Side-chain changes in a minibinder for tetrathionate reductase subunit B

Target, from bacterial tetrathionate reductase subunit B: MDITRRRLLVLLPAAAVAWKYVLAGTPEASPNYKLTEHWWSMLIDIPKCIGCGSCVRACAEENDVPEGYFRTWIERYHVADWKIERPEVESPNGGKQGFPPNENAGGKNFFVPKLCNHCADSPCTQVCPVGATFVTPDGVVLVDKTYCLGCRYCVQACPYGCRFINPKTNTAEKCSLCYHRITKGLTTACCEVCPTGARQLADLKNPNDPIHEFLRTHSVQILKPHMATGAKVFYNGMDGSVR

Starting minibinder, 77 residues: MREDEEVEAIMVAENEEEKREVMRELREEGLEVKREGRNQEGQIALMVRGPLRDAVKVAKRNGMKKIFANNEPIELE

This is the structural model for those sequences.
């Protein structure tokens, strides 16, 4: 009885404290930033991606991503006419230096940028034994490295393969949606450098965000919709071969 | 000095005709295209190395509003 009542009372104040903790842990945030006014997402317009790797390089530089690991990466798909069920997929060094010229083969060739999907019902937060992985009130999945145990549960739980253990810190790492940038009115590093606008940060709670017109005129998809994660990276032009 | 800096730049041509014109002007300025990329919408990204000043000059002549140099956007007038 007493333990149950204490757990209930702690849970209620802990939720309110967690919201204050998010901004206190984000000193870059604008003083006027309000968590309740945003719901962050990203649009990937696959037909516009040229596979240049600028997003991968910018992310690594902005976020000090260790060499050989990626918070975001690009996959090149080749779908031959006679091999529709089995796409050839490559991502040499995460696409960081782009891709060599494709040999002359029939079928489709396109690029799929990938990153953490910042899921609203994220498996990674559900399995974290200490709550180091959490979803912010404005829709961003973050890792508090000071609490992370390095146990790899979230790496195994993520269906998108978007997490790794940083070999320097021994903590889980992934795309943070550049929270230190977006909370002060900047776009993400990856979107800033995209030369064709294939990657666009979007705020679903901002009525003036271009995403709303895009969604009225396009049918977007999410990766692995059967996993029911509440993914918030939306893809336009996704071929049926994309996994 | 910054204008003389060797950069890796990305310039986007909207179609094959614009690409041919940009390529001719890049050649005239002595800039080498290291790689090009294409998307499904017919845009062509030209990845060039050379002085920032010369890349900006070619981009402005072709009415481009923006280029990317060393992974930084450069707004053009």
């Amino acid at each position: 009885m007493d333990i149950t009542r204490r757990r209930l009372l702690v849970l209620l104040p802990a939720a309110a404290v967690a919201w204050k903790y998010v901004l206190a842990g984000t000193p870059e945030a604008s003083p006027n930033y309000k968590l309740t006014e945003h719901w962050w997402s990203m649009l990937i317009d696959i037909p516009k991606c040229i596979g240049c790797g600028s997003c991968v390089r910018a992310c690594a530089e902005e976020n000090d991503v260790p060499e050989g690991y990626f918070r975001t990466w690009i996959e090149r798909y080749h779908v031959a006419d006679w091999k529709i069920e089995r796409p050839e997929v490559e991502s040499p060094n995460g696409g960081k230096q782009g891709f060599p010229p494709n040999e002359n083969a029939g079928g489709k060739n396109f690029f799929v940028p990938k990153l953490c999907n910042h899921c609203a019902d994220s498996p990674c937060t559900q399995v974290c034994p200490v709550g180091a992985t959490f979803v912010t009130p404005d829709g961003v999945v973050l890792v508090d490295k000071t609490y992370c145990l390095g146990c790899r549960y979230c790496v195994q739980a993520c269906p998108y393969g978007c997490r790794f253990i940083n070999p320097k810190t021994n903590t889980a790492e992934k795309c943070s949606l550049c929270y230190h940038r977006i909370t002060k009115g900047l776009t993400t590093a990856c979107c800033e450098v995209c030369p064709t606008g294939a990657r666009q940060l979007a705020d679903l709670k901002n009525p003036n965000d271009p995403i709303h017109e895009f969604l009225r005129t396009h049918s977007v998809q999410i990766l692995k919709p059967h996993m029911a994660t509440g993914a918030k990276v939306f893809y336009n032009g996704m071929d049926g071969s994309v996994r | 000095m910054r204008e003389d800096e060797e950069v890796e730049a990305i310039m986007v041509a909207e179609n094959e005709e614009e690409k041919r014109e940009v390529m001719r002007e890049l050649r005239e300025e002595g800039l080498e295209v290291k790689r090009e990329g294409r998307n499904q919408e017919g845009q062509i990204a030209l990845m060039v190395r050379g002085p920032l000043r010369d890349a900006v000059k070619v981009a402005k002549r072709n009415g481009m509003k923006k280029i990317f140099a060393n992974n930084e956007p450069i707004e053009l007038e």

The site centers on two stretches of the target, P47 to E61 and E192 to T196, each part helix and part loop. Target I50, C52 and P195 offer nonpolar surface, with polar and charged side chains nearby, and the binder meets them with its strands and loops.

Every structure and every verdict on binding here comes from computation, not measurement. Each candidate is made from, and compared with, the reference, meaning the best design so far. Changes are always in the binder, and target residues are marked as such.

1. What does E36->V + E72->R do to the starting design? Prediction: The calculation favors it, and it becomes the reference. Neither glutamate has a steady partner on the target. V36, on strand 2, rests against target C52 and forms a backbone-to-backbone hydrogen bond with target F99, while R72, on strand 5, grazes target E61 and V193. V12 loses target T196, and N39 loses target P47. Valine suits a strand and arginine an acidic neighbor, so either change could be responsible.

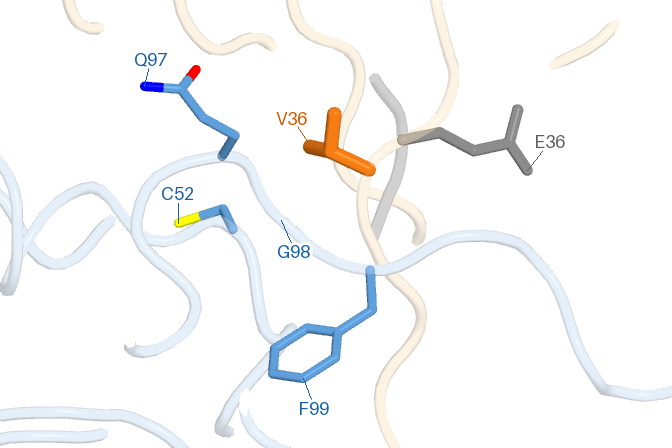
E36->V near target C52 and F99, with the old binder laid onto the new pose, the old side chain gray, the new one orange and target residues blue. These views use one predicted model apiece and draw its polar contacts as dashes; the text counts only contacts that most of the models share.

2. How does N39->M + N71->H fare? Prediction: The effect is strongly negative. In the reference, N39 on strand 2 hydrogen-bonds to the backbone of target K48 and lies against target K48 and I50. Loop residue N71 touches target R57 and A58 and hydrogen-bonds to target E61. The candidate cannot be placed reliably on the target, so disruption of those bonds is only a possible explanation.

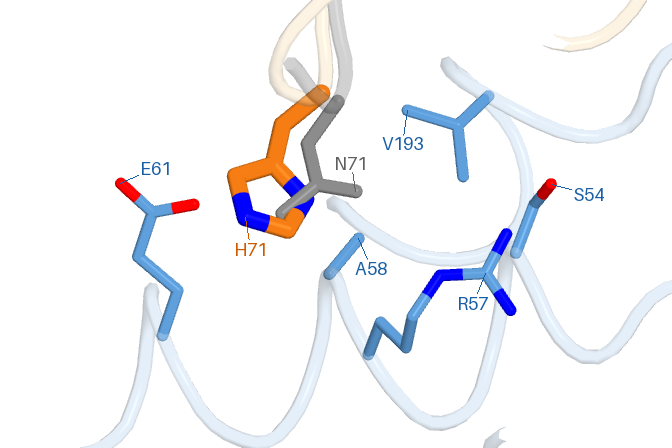
N71->H near target S54, R57 and E61, with the candidate laid onto the reference pose.

3. What comes of K34->Y + F68->M? Prediction: The effect is about neutral, and the reference stays. Position 34, on strand 2, makes no lasting target contact with either side chain. On strand 4, methionine keeps the packing of F68 against target V193 and P195 but gives up target C194. New contacts elsewhere, including a hydrogen bond from N71 to target R57, bring no net advantage.

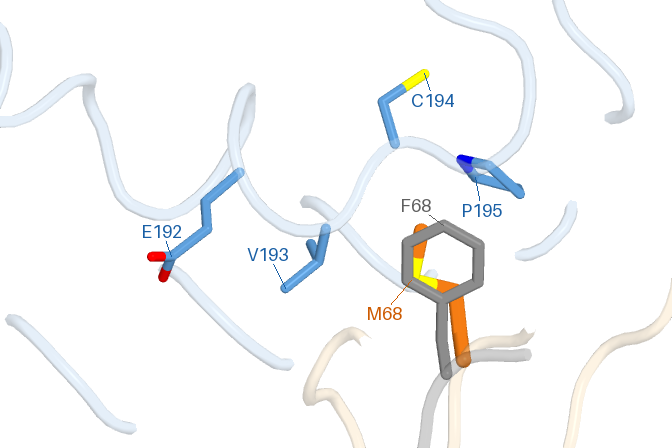
F68->M beside target V193, C194 and P195.

4. What happens with E41->Y + A45->E? Prediction: The calculation strongly disfavors the pair. In the reference, loop residue E41 leans on target K48, and A45, on strand 3, on target I50. No dependable arrangement of the complex emerges after the changes. A larger, charged side chain may fit poorly against the isoleucine, although the tyrosine could also be at fault.

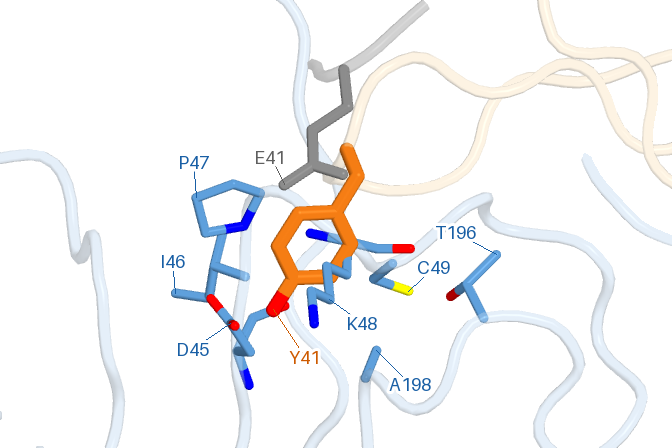
E41->Y near target P47 and K48, with the candidate superposed on the reference pose.

5. How does N39->Y + E41->K compare? Prediction: The effect is large and negative. Both original residues touch target K48, and N39 also bonds to its backbone. The candidate's placement is too uncertain to read new contacts. Tyrosine may be too bulky to stand in for asparagine, and lysine may be repelled by target K48.

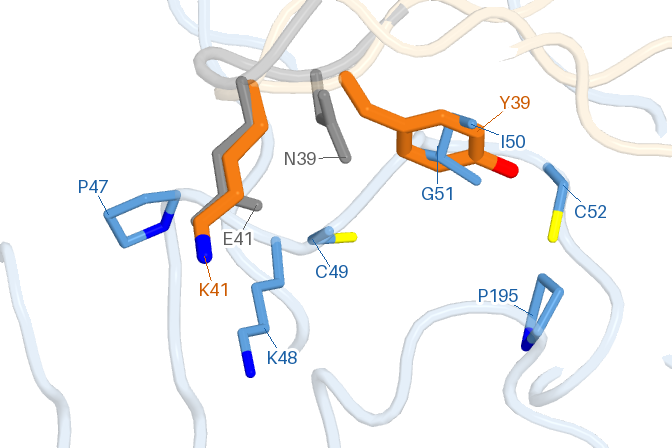
N39->Y + E41->K near target P47, K48 and I50, with the candidate laid onto the reference pose.

6. What does N71->D do on its own? Prediction: It is strongly favored by the calculation and joins the reference. N71 touches target R57 and A58 and hydrogen-bonds to target E61. D71 instead forms a salt bridge with target R57 and a hydrogen bond with target S54, packing against both, while Q40 loses contact with target F110. Asparagine and aspartate are nearly the same size, so the gain probably comes from placing a negative charge beside the arginine.

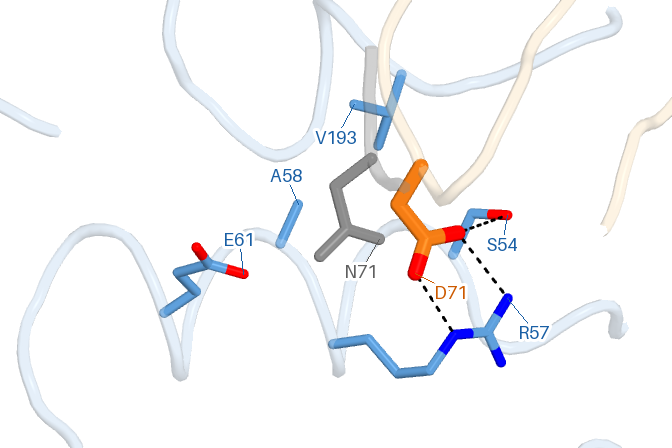
N71->D among target S54, R57, A58 and E61.

7. Where does I10->F + R38->Y rank? Prediction: The calculation disfavors it by a wide margin. I10, on strand 1, spans target C52 and P195, whereas F10 keeps only the cysteine. On strand 2, R38 brushes target I50, and Y38 makes only glancing contact with target C49, I50 and F111. Lost packing on the proline is a plausible cause, but neither change is tested alone.

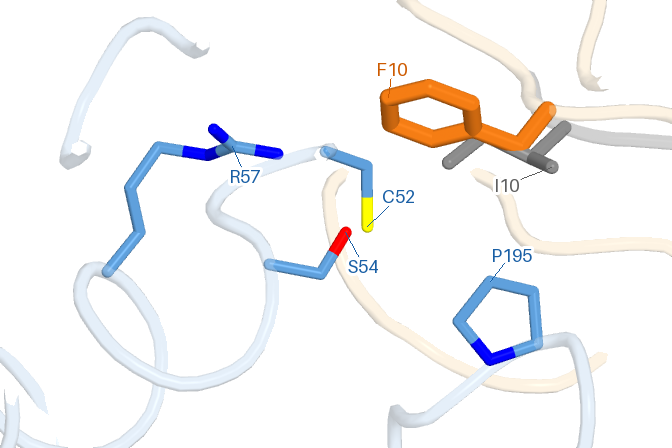
I10->F near target C52 and P195.

8. What follows from R38->G + E41->D? Prediction: The effect is negative. G38 trades the arginine's light touch on target I50 for a backbone hydrogen bond, and V36 picks up contacts with target C52 and F99 that the current reference lacks. However, the shorter D41 hardly reaches target P47 and K48, where E41 packs. Hydrogen bonds from R35 to target F99 and from D71 to target S54 also go, as does the contact of Q43 with target T196. The losses seem to outweigh the gains.

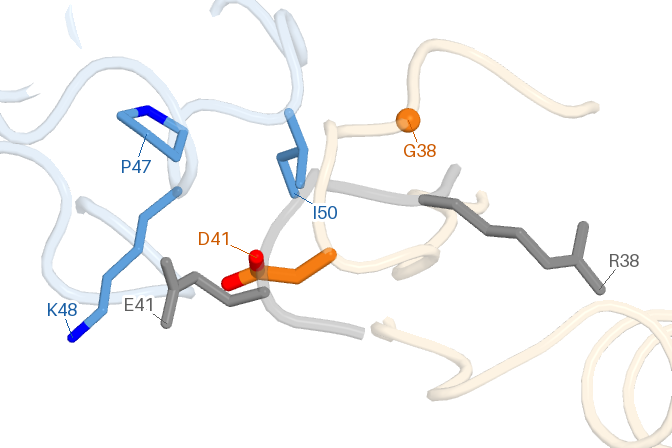
R38->G + E41->D beside target P47, K48 and I50.

9. What is the result of R35->K + G37->V? Prediction: The effect is strongly positive, and both strand 2 changes pass into the reference. K35 hydrogen-bonds to the backbone of target F99, just as R35 does. G37 has no steady contact, whereas V37 settles against target I50. Added nonpolar packing and valine's preference for strands make position 37 the likelier source, though the pair is never separated.

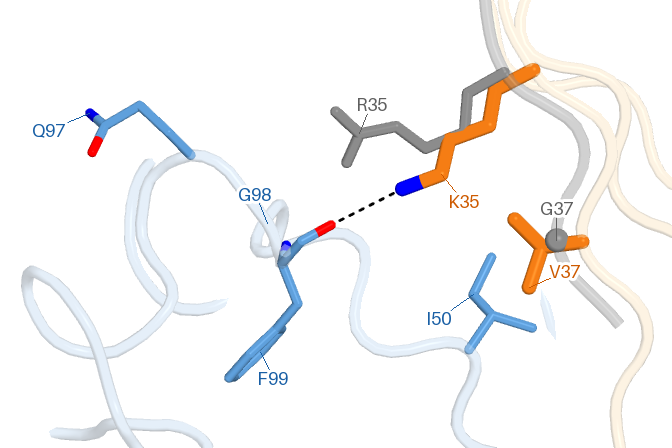
R35->K + G37->V near target I50 and F99.

10. How does the calculation rate F68->Y? Prediction: It comes out about level and is not kept. Tyrosine covers target V193, C194 and P195 as phenylalanine does. The shared ring appears to do the packing, and the added hydroxyl finds no new partner.

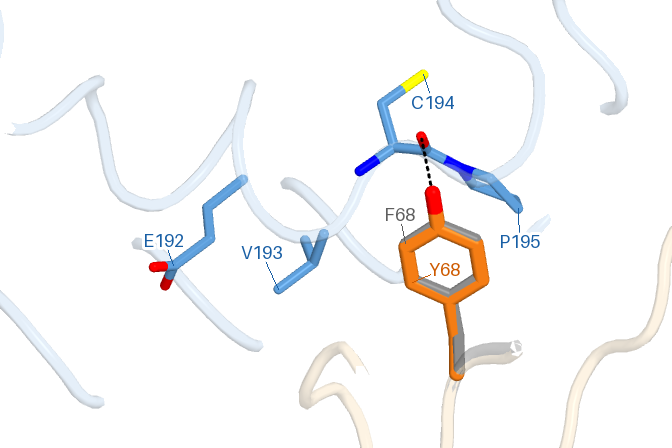
F68->Y beside target V193, C194 and P195.

11. What about N39->Q + P73->N? Prediction: This candidate is heavily disfavored by the calculation. In the reference, N39 bonds to the backbone of target K48, and P73, on strand 5, sits against target E192. The candidate yields no trustworthy pose. Glutamine keeps the amide but may carry it too far out, and replacing proline may loosen the local backbone.

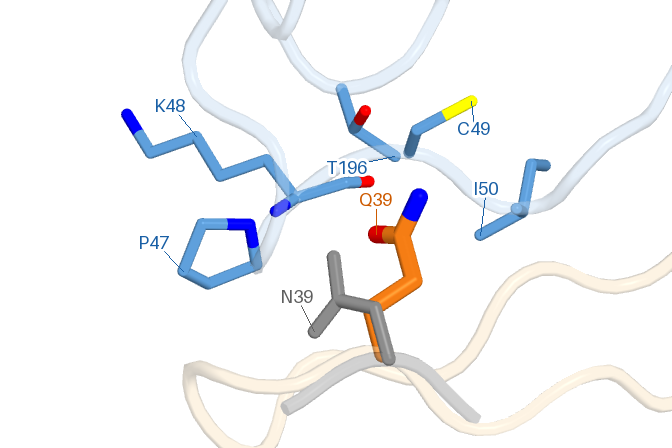
N39->Q near target P47, K48 and I50, with the candidate superposed on the reference pose.

12. What effect does V37->M have? Prediction: It is negative, so valine stays. Methionine keeps the contact with target I50 and extends to target C52, while the binder's M47 loses that cysteine. V12 gains target T196 and E41 a backbone hydrogen bond with target P47, apparently without making up the difference. The longer side chain may compete with M47 for the same surface.

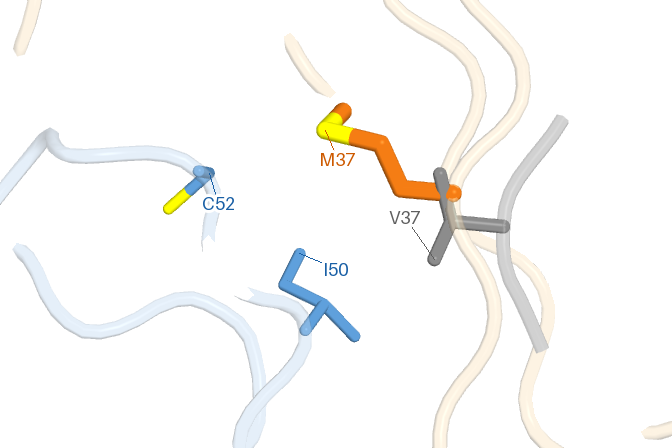
V37->M next to target I50 and C52.

13. How does N39->V fare alone? Prediction: The calculation strongly disfavors it. Valine touches target K48 and T196 but gives up target I50 and the hydrogen bond to the backbone of target K48. Q40 also loses its backbone bond to target P47, E41 its packing on that proline, and V12 its contact with target P195. This isolated change suggests that the asparagine anchors its neighbors as well as itself.

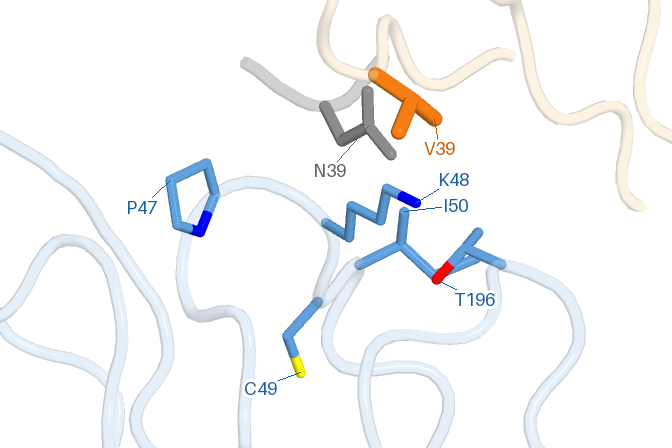
N39->V among target P47, K48, I50 and T196.

14. What comes of I10->V + D71->L? Prediction: The pair has a large negative effect. The shorter V10 keeps target P195 but no longer reaches target C52. L71 lies against target S54, R57 and V193 without the aspartate's hydrogen bond or salt bridge. Either loss could matter, and the leucine's extra packing does not appear to compensate.

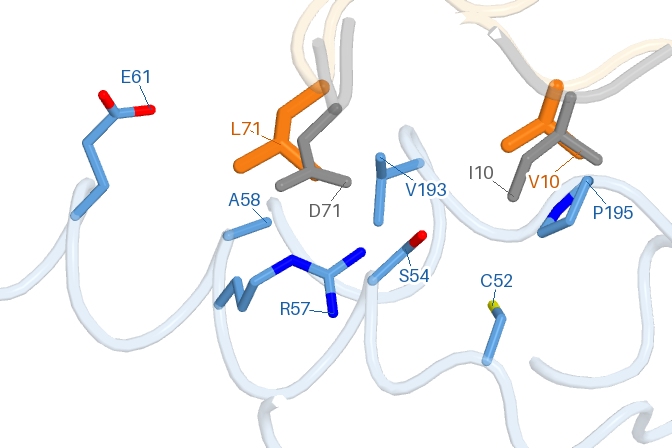
I10->V + D71->L near target C52, S54, R57 and P195.

15. How does K35->V + N39->E compare? Prediction: It is strongly disfavored by the calculation. The hydrogen bonds from K35 and N39 to the backbone of target F99 and K48 disappear, and neither new residue holds a steady contact. V37 also leaves target I50, and target P47 loses its bond with Q40 and its packing with E41. Glutamate lacks the amide's hydrogen-bond donor, which may explain this, though V35 could contribute.

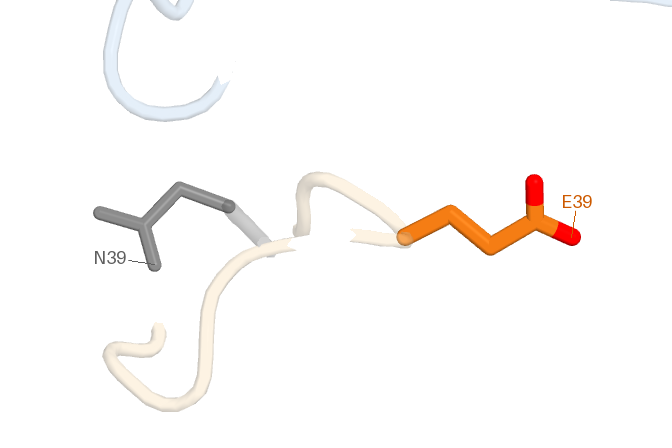
N39->E, with the old binder laid onto the new pose and no target residue close enough to draw.

The best design overall is candidate 9: MREDEEVEAIMVAENEEEKREVMRELREEGLEVKKVVRNQEGQIALMVRGPLRDAVKVAKRNGMKKIFANDRPIELE

It carries R35->K + E36->V + G37->V + N71->D + E72->R. The calculation strongly favors it over the start and models its interface with confidence.

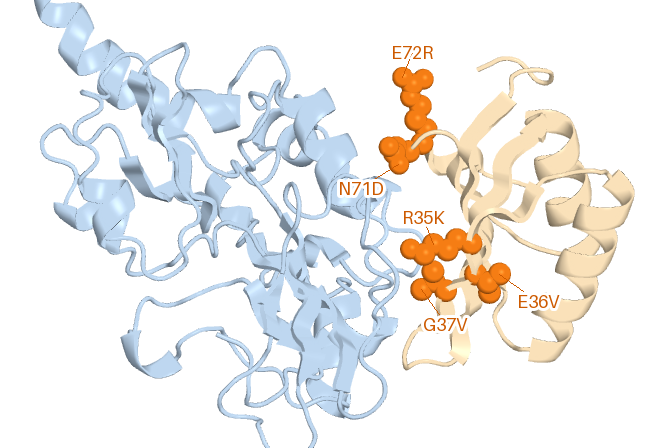
The whole final complex, with the target pale blue, the binder pale orange and side chains that differ from the start as orange spheres.

What does this target want from a binder? The predictions favor short, precisely placed polar side chains at two positions, each supported by a single change. Aspartate at 71 pairs with target R57 and S54, and asparagine at 39 bonds to the backbone of target K48. In the best design, K35 and Q40 add hydrogen bonds to the target backbone and R72 forms a salt bridge with target E61, though their separate worth is untested.

On the nonpolar surface, the predictions favor side chains of fitting size: isoleucine at 10 across target C52 and P195, and valine at 37 and alanine at 45 against target I50. Much of that evidence comes from paired changes. Position 68 is more tolerant, with phenylalanine, tyrosine and, in a paired change, methionine coming out about equal.

The predictions argue most consistently against replacing N39, since every candidate that does so is strongly disfavored. They also discourage lengthening V37 to methionine and, less certainly, resizing I10, replacing E41, putting a charge at 45 or making position 71 nonpolar.